The target was adenylate cyclase from Streptomyces, possibly a single domain of it: MVVTDGPLSRPVPVALRYEPGAEPPSVRFVLPAGSWTFPRTVLERGLRFPAHGDEVDVWPCGRVQTVVEFHSPEGTSVVQFDSSALRSFLRRTYAATPVTR

The starting antibody Fv, numbered sequentially along each chain, was: VH: QVQLVQSGAEVKKPGASVKVSCKASGYTDEDDTISWVRQAPGQGIEWMGWISGDEYSLNYAQKVQGRVTMTTDRSTSTAYMDLRSLRSDDTAVYYCARLLENDDDDDDDDDIRQVWGQGTTVTVSS VL: DVVMTQSPLSLPVTLGQPASISCRSSQSLLMSGRMNFLNWFQQRPGQSPRRLIYKASNRDSGVPDRFSGSGSGTDFTLKISRVEAEDVGFYYCMQTKDPPFTFGGGTKVEIK

Predicted structure:
Amino acid sequence: MVVTDGPLSRPVPVALRYEPGAEPPSVRFVLPAGSWTFPRTVLERGLRFPAHGDEVDVWPCGRVQTVVEFHSPEGTSVVQFDSSALRSFLRRTYAATPVTR
Amino acid sequence: QVQLVQSGAEVKKPGASVKVSCKASGYTDEDDTISWVRQAPGQGIEWMGWISGDEYSLNYAQKVQGRVTMTTDRSTSTAYMDLRSLRSDDTAVYYCARLLENDDDDDDDDDIRQVWGQGTTVTVSS
Amino acid sequence: DVVMTQSPLSLPVTLGQPASISCRSSQSLLMSGRMNFLNWFQQRPGQSPRRLIYKASNRDSGVPDRFSGSGSGTDFTLKISRVEAEDVGFYYCMQTKDPPFTFGGGTKVEIK
Repeated sequence: MVVTDGPLSRPVPVALRYEPGAEPPSVRFVLPAGSWTFPRTVLERGLRFPAHGDEVDVWPCGRVQTVVEFHSPEGTSVVQFDSSALRSFLRRTYAATPVTR
Repeated sequence: QVQLVQSGAEVKKPGASVKVSCKASGYTDEDDTISWVRQAPGQGIEWMGWISGDEYSLNYAQKVQGRVTMTTDRSTSTAYMDLRSLRSDDTAVYYCARLLENDDDDDDDDDIRQVWGQGTTVTVSS
Repeated sequence: DVVMTQSPLSLPVTLGQPASISCRSSQSLLMSGRMNFLNWFQQRPGQSPRRLIYKASNRDSGVPDRFSGSGSGTDFTLKISRVEAEDVGFYYCMQTKDPPFTFGGGTKVEIK
């Protein structure tokens, strides 16, 4: 997945992986700068309202764009995604592990 | 255009349940969320939770966690809020709303980005 | 919980004059130095709430341009540049940064 990096709109390759065996079920974002794993619910909520995970923050930048902030000791990577791409990814995970209520 | 029409007023006794409906007309997007708030008489507004149209994403306020269930029925375009084990301090007007934000990349300023239900008065008295 | 404090609680205004409502949060609403998750709502007498401003300063669709929001972090202001008769009612700020989402106590705007 190639997405924009911050306000200067530089493409960034990102791989999204679903890890259903984690507790809670989690997602993994793999960037050139590193990889981050956090609960799927953080991504779900972050599409609608700011959500705070361990070393990540996810928040909507309007209806069509979502920001994910990846924190590390070296600094913060801010990546903007098409919200529809993140929703499509989440829908695929629901077939494997449905949301509890 | 888009409207949210809620079910009528309810009078309940403590310990009962109430199910408020919120029917959408002219709206078909399963990714849309419905938010629920309430307002006790003479008081401010309190957030209760939200649910996505496909029910895969939801969040409840801690104060009502365990007593509330929010659902949707896509065949009728209706959202529901079911509040159980009612207490007198649940007396309020309950509102549903669909709230979207403008996209700064979209020049179409005519899009309707918010719709509110008319409110449903729920009175809990012994 | 994030506490939202509004002032004044009551704001009598003269038609055609400006009005200003303050909202203060107990925690910063500024996300990553970029975006404030603060909303302003209007509730006219006998009506449902209506969102006026989202993300501190963005007017919602159909909201007159006499309404503007400003501020960042913990201090926010809603301004009405020229009050009209239909502006009577209650105004609430609401934070959506940290659940549970919380509202201010409200400000009653009324014509002198």

Every structure here was predicted, and every effect came from comparing computed interfaces rather than from measurement.

The first round made heavy Y56I/E101D and light R34G, which together were predicted to be strongly deleterious. Heavy Y56 had rested against target Y94 and V99, and light R34 against target W59 and V78, while heavy E101 only grazed target R63. The variant could not be placed reliably, so the cause stayed unclear.

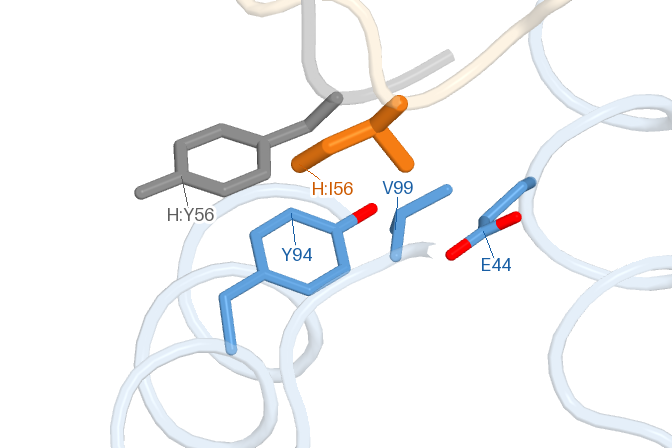
Heavy Y56I is overlaid on the parent's pose, with the old side chain gray, the new one orange, and target E44, Y94 and V99 blue. Each close-up shows one of several predicted models, with close polar atoms joined by dashes; only those that persist from model to model count as bonds in the text.

In round two, heavy D103F with light F37Y/F101L was predicted to be very harmful. In the parent, heavy D103 had touched target V64, light F37 had covered target P50, W59 and P60, and light F101 had met target F49. No trustworthy complex emerged to show which substitution mattered.

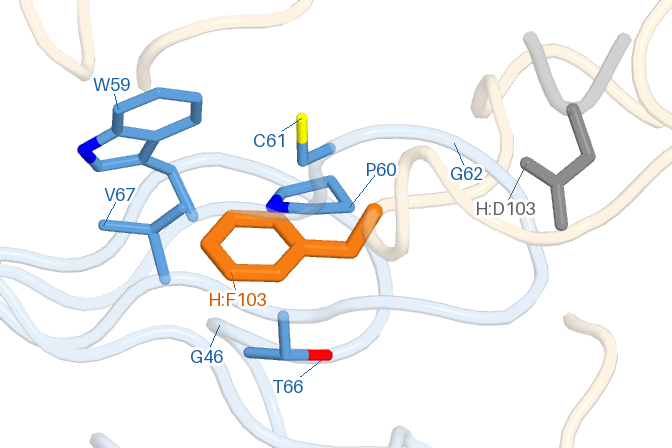
Heavy D103F is superimposed on the parent's pose near target W59, P60, C61 and G62.

Round three combined heavy D31Q/L58K with light R34Y, and the prediction was severely deleterious. Heavy D31 had formed salt bridges with target R87 and R91, and heavy L58 lay near target R45 and R101. Removing an acid and adding a lysine beside arginines may have spoiled the charge match, though the variant's placement was too uncertain to tell.

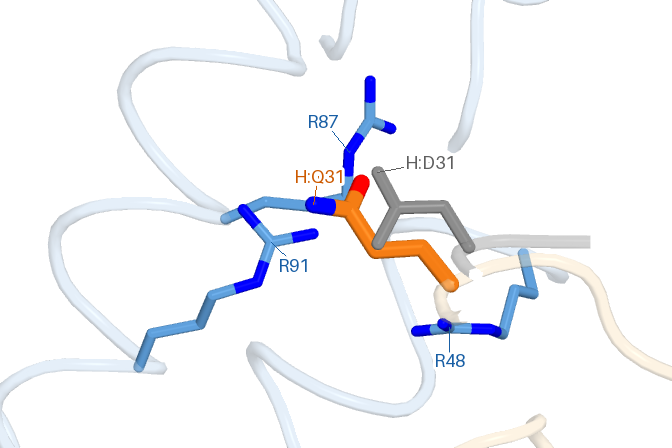
Heavy D31Q is overlaid on the parent's pose beside target R48, R87 and R91.

Round four paired heavy E101D with light G33L and was predicted to be beneficial, making this the parent. The glycine had made no lasting contact, whereas leucine settled against target W59 and V78, and neighboring light S32 gained packing and a backbone hydrogen bond with target E69. Heavy D101 had no steady partner, so covering hydrophobic surface seemed the likelier explanation, even though some packing disappeared, including that of light R34 against target W59.

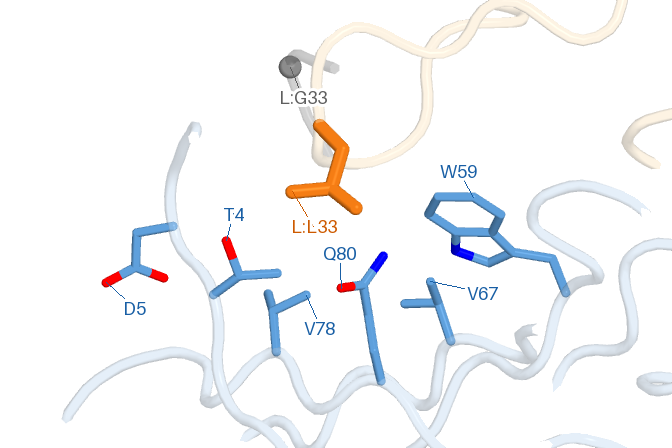
Light G33L is shown with target W59, V78 and Q80, with the old binder laid onto the new pose.

Heavy Y56I and light F37W, in round five, were predicted to be highly harmful. The original rings had touched target Y94 and V99, and target P50 and W59, respectively. Without a dependable pose, neither substitution could be singled out.

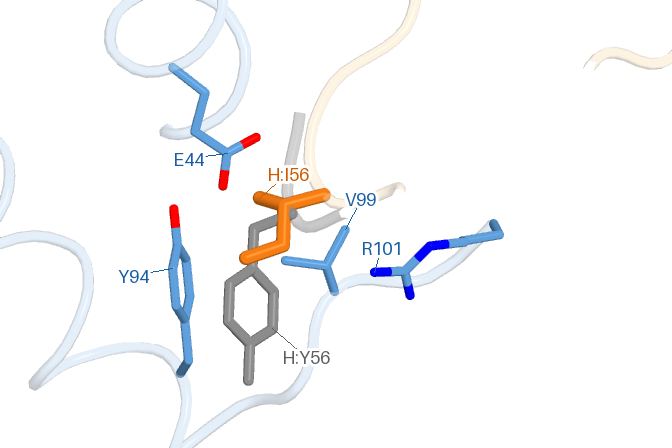
Heavy Y56I appears with target E44, Y94, V99 and R101.

Round six tried heavy Y56W/L58Y with light K97Q, a set predicted to be deleterious. Tryptophan kept target Y94 but lost V99, and heavy position 58 gave up its backbone hydrogen bond to target R45. Light Q97 preserved its backbone bond to target H52, but light D98 lost its hydrogen bond there. Any of these losses could have contributed.

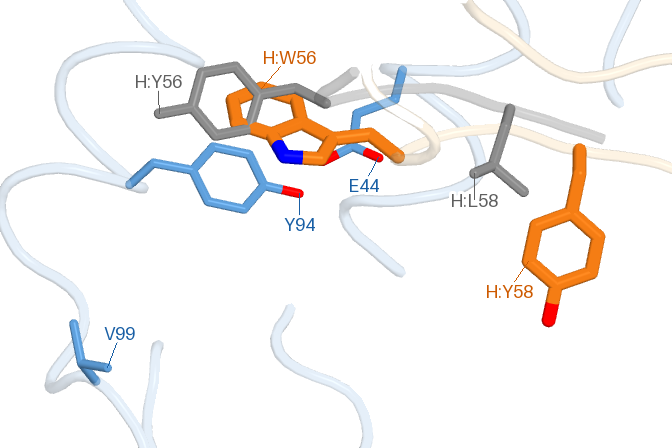
Heavy Y56W/L58Y is drawn with target E44, Y94 and V99.

For round seven, heavy T33F/S52R/S57K was predicted to be strongly harmful. All three small residues had sat by target R48, and heavy S57 had hydrogen-bonded to the backbone of target E44. Bulk and positive charge plausibly suited that arginine poorly, but there was no reliable structure to confirm it.

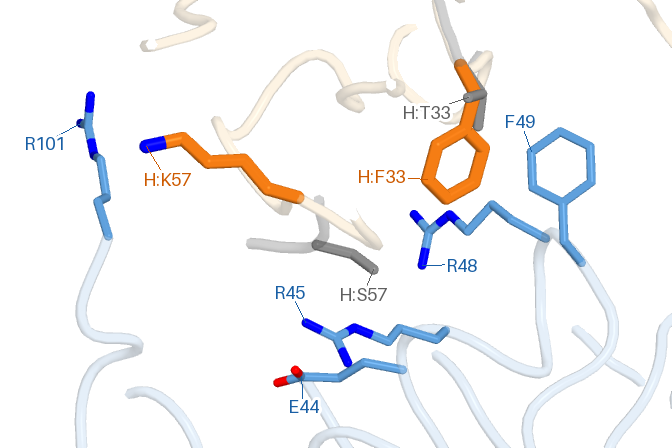
Heavy T33F/S57K is laid onto the parent's pose near target E44, R48 and F49.

Round eight brought heavy S52N/E55Y/Y56F, predicted to be harmful. Heavy Y55 took over contact with target Y94, while heavy F56 met target E44 instead of Y94 and V99, and heavy N52 still only brushed target R48. Heavy T33 gained a hydrogen bond to that arginine, but heavy D31 lost its salt bridge to target R91. The rearrangement apparently cost more than it returned.

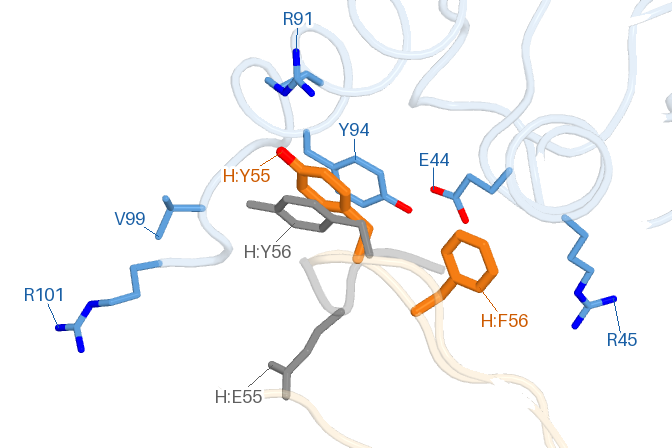
Heavy E55Y/Y56F is shown among target E44, R91, Y94 and V99.

In round nine, heavy D103Y and light L33F/F101W were predicted to be severely deleterious. Light F33 lost leucine's hold on target W59 and V78, and light S32 stopped packing against target E69. Heavy Y103 merely skimmed target G62, where aspartate had packed, while light W101 retained target F49. Perhaps a rigid ring could not fit where the branched leucine had.

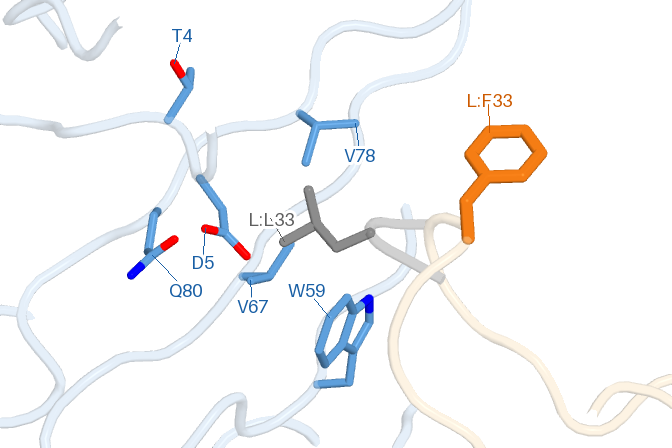
Light L33F appears beside target W59, V78 and Q80.

Round ten joined heavy N102D/Q114A to light F37W, was predicted to be helpful, and supplied the next parent. The larger indole kept target P50 and W59 and also reached P60, plausibly because prolines stack well against aromatic faces. Neither heavy position contacted the target steadily, before or after. Elsewhere, however, heavy D54 gained a salt bridge to target R48 while nearing the like-charged target E44, heavy R113 no longer crowded target R63, and heavy D31 lost target R91. Tryptophan therefore could not take sole credit.

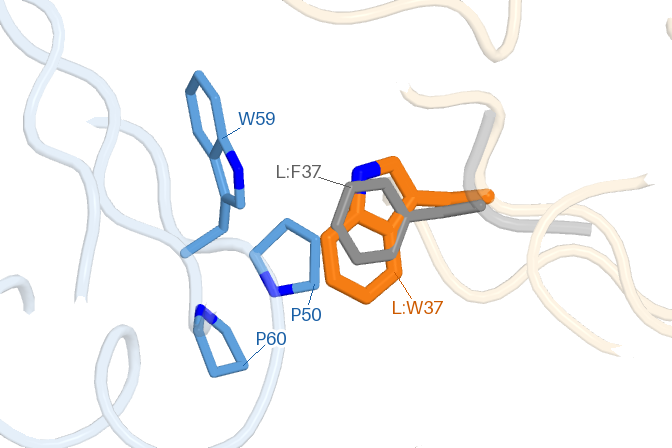
Light F37W is drawn with target P50, W59 and P60.

Heavy Y56I/S57A/L100A, in round eleven, was predicted to be beneficial and was carried forward. Isoleucine kept target E44 and Y94 while releasing V99, heavy A57 kept target E44 and R48, and heavy A100 shed marginal contacts with target R48 and F49. Heavy D54 no longer sat close to target E44, so reduced repulsion may have helped. Heavy Y56I had also appeared in two badly faring sets, suggesting that its companions or background mattered.

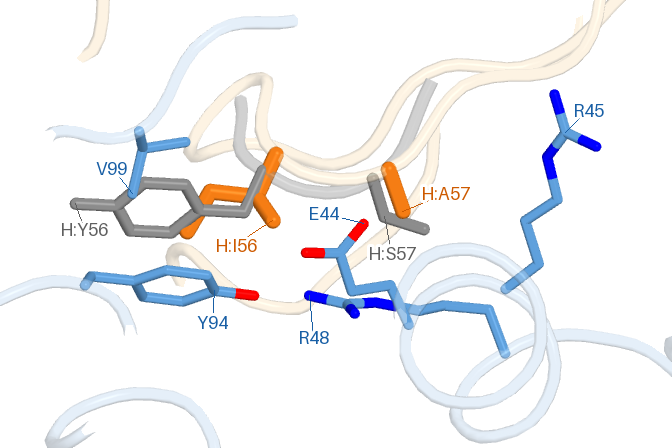
Heavy Y56I/S57A is shown with target E44, R48, Y94 and V99.

Round twelve made heavy L58T/A100P and light M35T, with a deleterious result predicted. Heavy T58 held the backbone bond to target R45 but lost leucine's packing against target R101, and heavy P100 remained without a partner. Light T35 still touched target W59, yet light S32 and L33 both lost packing. Loosening in either region could have been responsible.

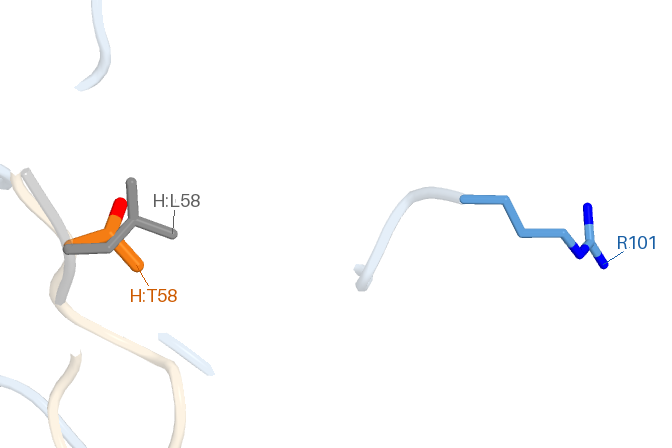
Heavy L58T appears next to target R101.

In round thirteen, heavy E55T with light S32G/L33F was predicted to be very harmful. Threonine gave up the salt bridge to target R101, glycine lost the hydrogen bonding to target E69, and phenylalanine lost target W59, V78 and Q80. New packing by light M31 and M35 evidently did not compensate.

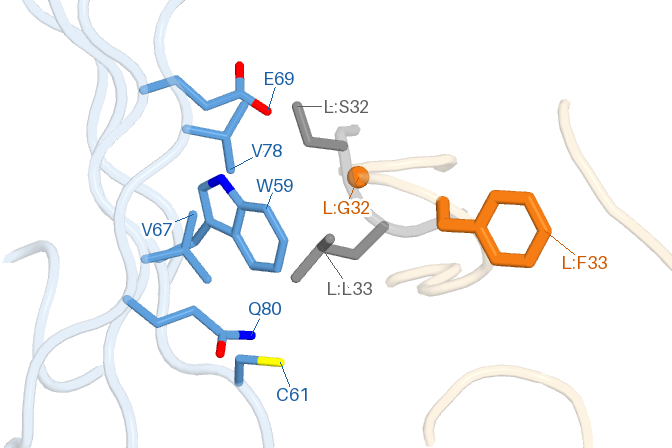
Light S32G/L33F is drawn with target W59, E69, V78 and Q80.

Round fourteen's heavy E55D/L58T was predicted to be harmful. Both shorter side chains let go of target R101, removing the salt bridge and the packing, although the backbone bond to target R45 survived. Reach toward R101 seemed to matter.

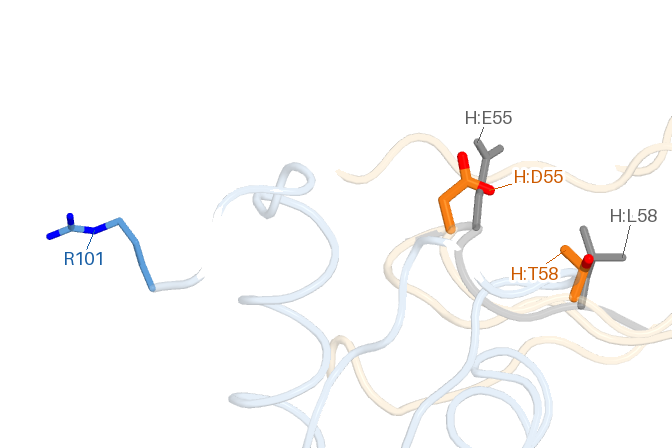
Heavy E55D/L58T is shown beside target R101.

Heavy E55D with light P99S, in round fifteen, was predicted to be neutral, and the parent stayed. Aspartate again lost target R101, and serine lost a faint touch on target P50, while light M31 and K97 gained packing against target H52. Either those gains compensated, or the salt bridge mattered less than heavy L58.

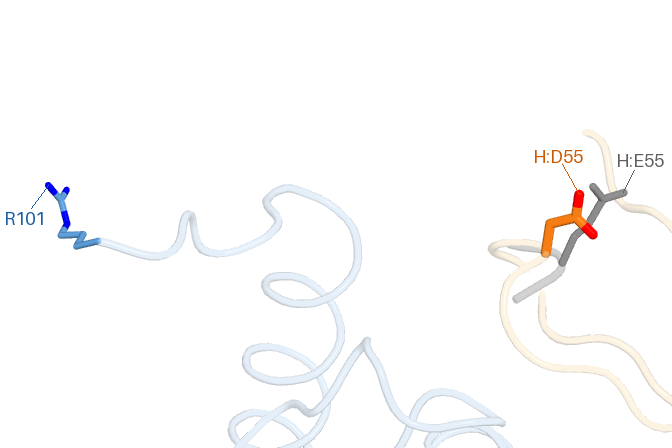
Heavy E55D appears with target R101.

Round sixteen tried heavy D109T/I112K and light D98Y, which were predicted to be harmless but were not kept. Tyrosine exchanged a hydrogen bond to target H52 for packing. Heavy K112 leaned on target R63, which isoleucine had only grazed, but brought like charges together, and heavy position 109 stayed out of contact. These trades may have cancelled.

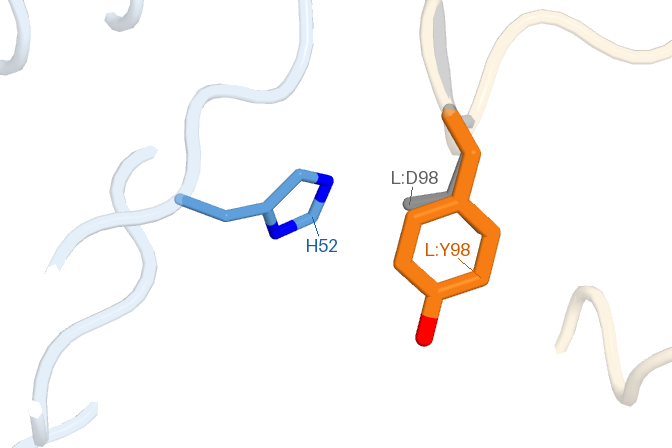
Light D98Y is drawn beside target H52.

The best design thus came from round eleven, and it was predicted to be far better than the start. It carried heavy Y56I/S57A/L100A/E101D/N102D/Q114A and light G33L/F37W: VH: QVQLVQSGAEVKKPGASVKVSCKASGYTDEDDTISWVRQAPGQGIEWMGWISGDEIALNYAQKVQGRVTMTTDRSTSTAYMDLRSLRSDDTAVYYCARLADDDDDDDDDDDIRAVWGQGTTVTVSS VL: DVVMTQSPLSLPVTLGQPASISCRSSQSLLMSLRMNWLNWFQQRPGQSPRRLIYKASNRDSGVPDRFSGSGSGTDFTLKISRVEAEDVGFYYCMQTKDPPFTFGGGTKVEIK

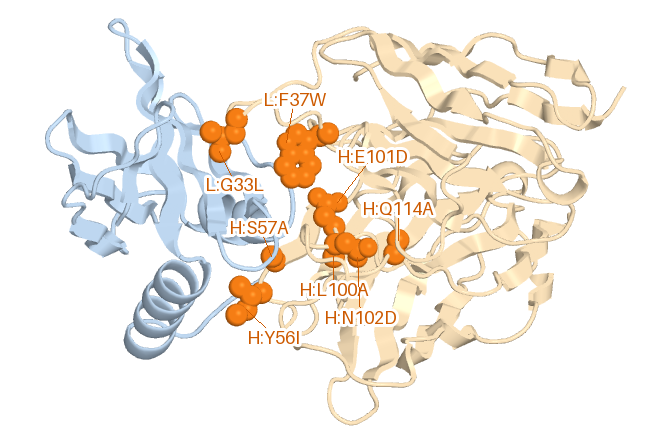
The whole final complex shows the target in pale blue and the binder in pale orange, with side chains changed from the start as orange spheres.

So what did this target want? Around target W59, the predictions favored a hydrophobic cover: leucine at light 33 reaching target V78 and Q80, tryptophan at light 37 against target P50 and P60, and methionines at light 31 and 35. Beside them, light S32 supplied hydrogen bonding to target E69, light positions 97 and 98 met target H52, and the rings of light F101 and heavy W50 rested on target F49.

Facing the target's arginines, the predictions favored acids, with heavy D31 at target R48 and R87, heavy D54 at target R48 and, less decisively, heavy E55 at target R101. The preferred design also had isoleucine at heavy 56, a small residue at heavy 57 and leucine at heavy 58.

They disfavored sets that put positive charge or bulk near target R48, shortened heavy L58, removed the light S32 side chain or placed phenylalanine at light 33. Because substitutions always came in groups, each of these preferences remained an inference.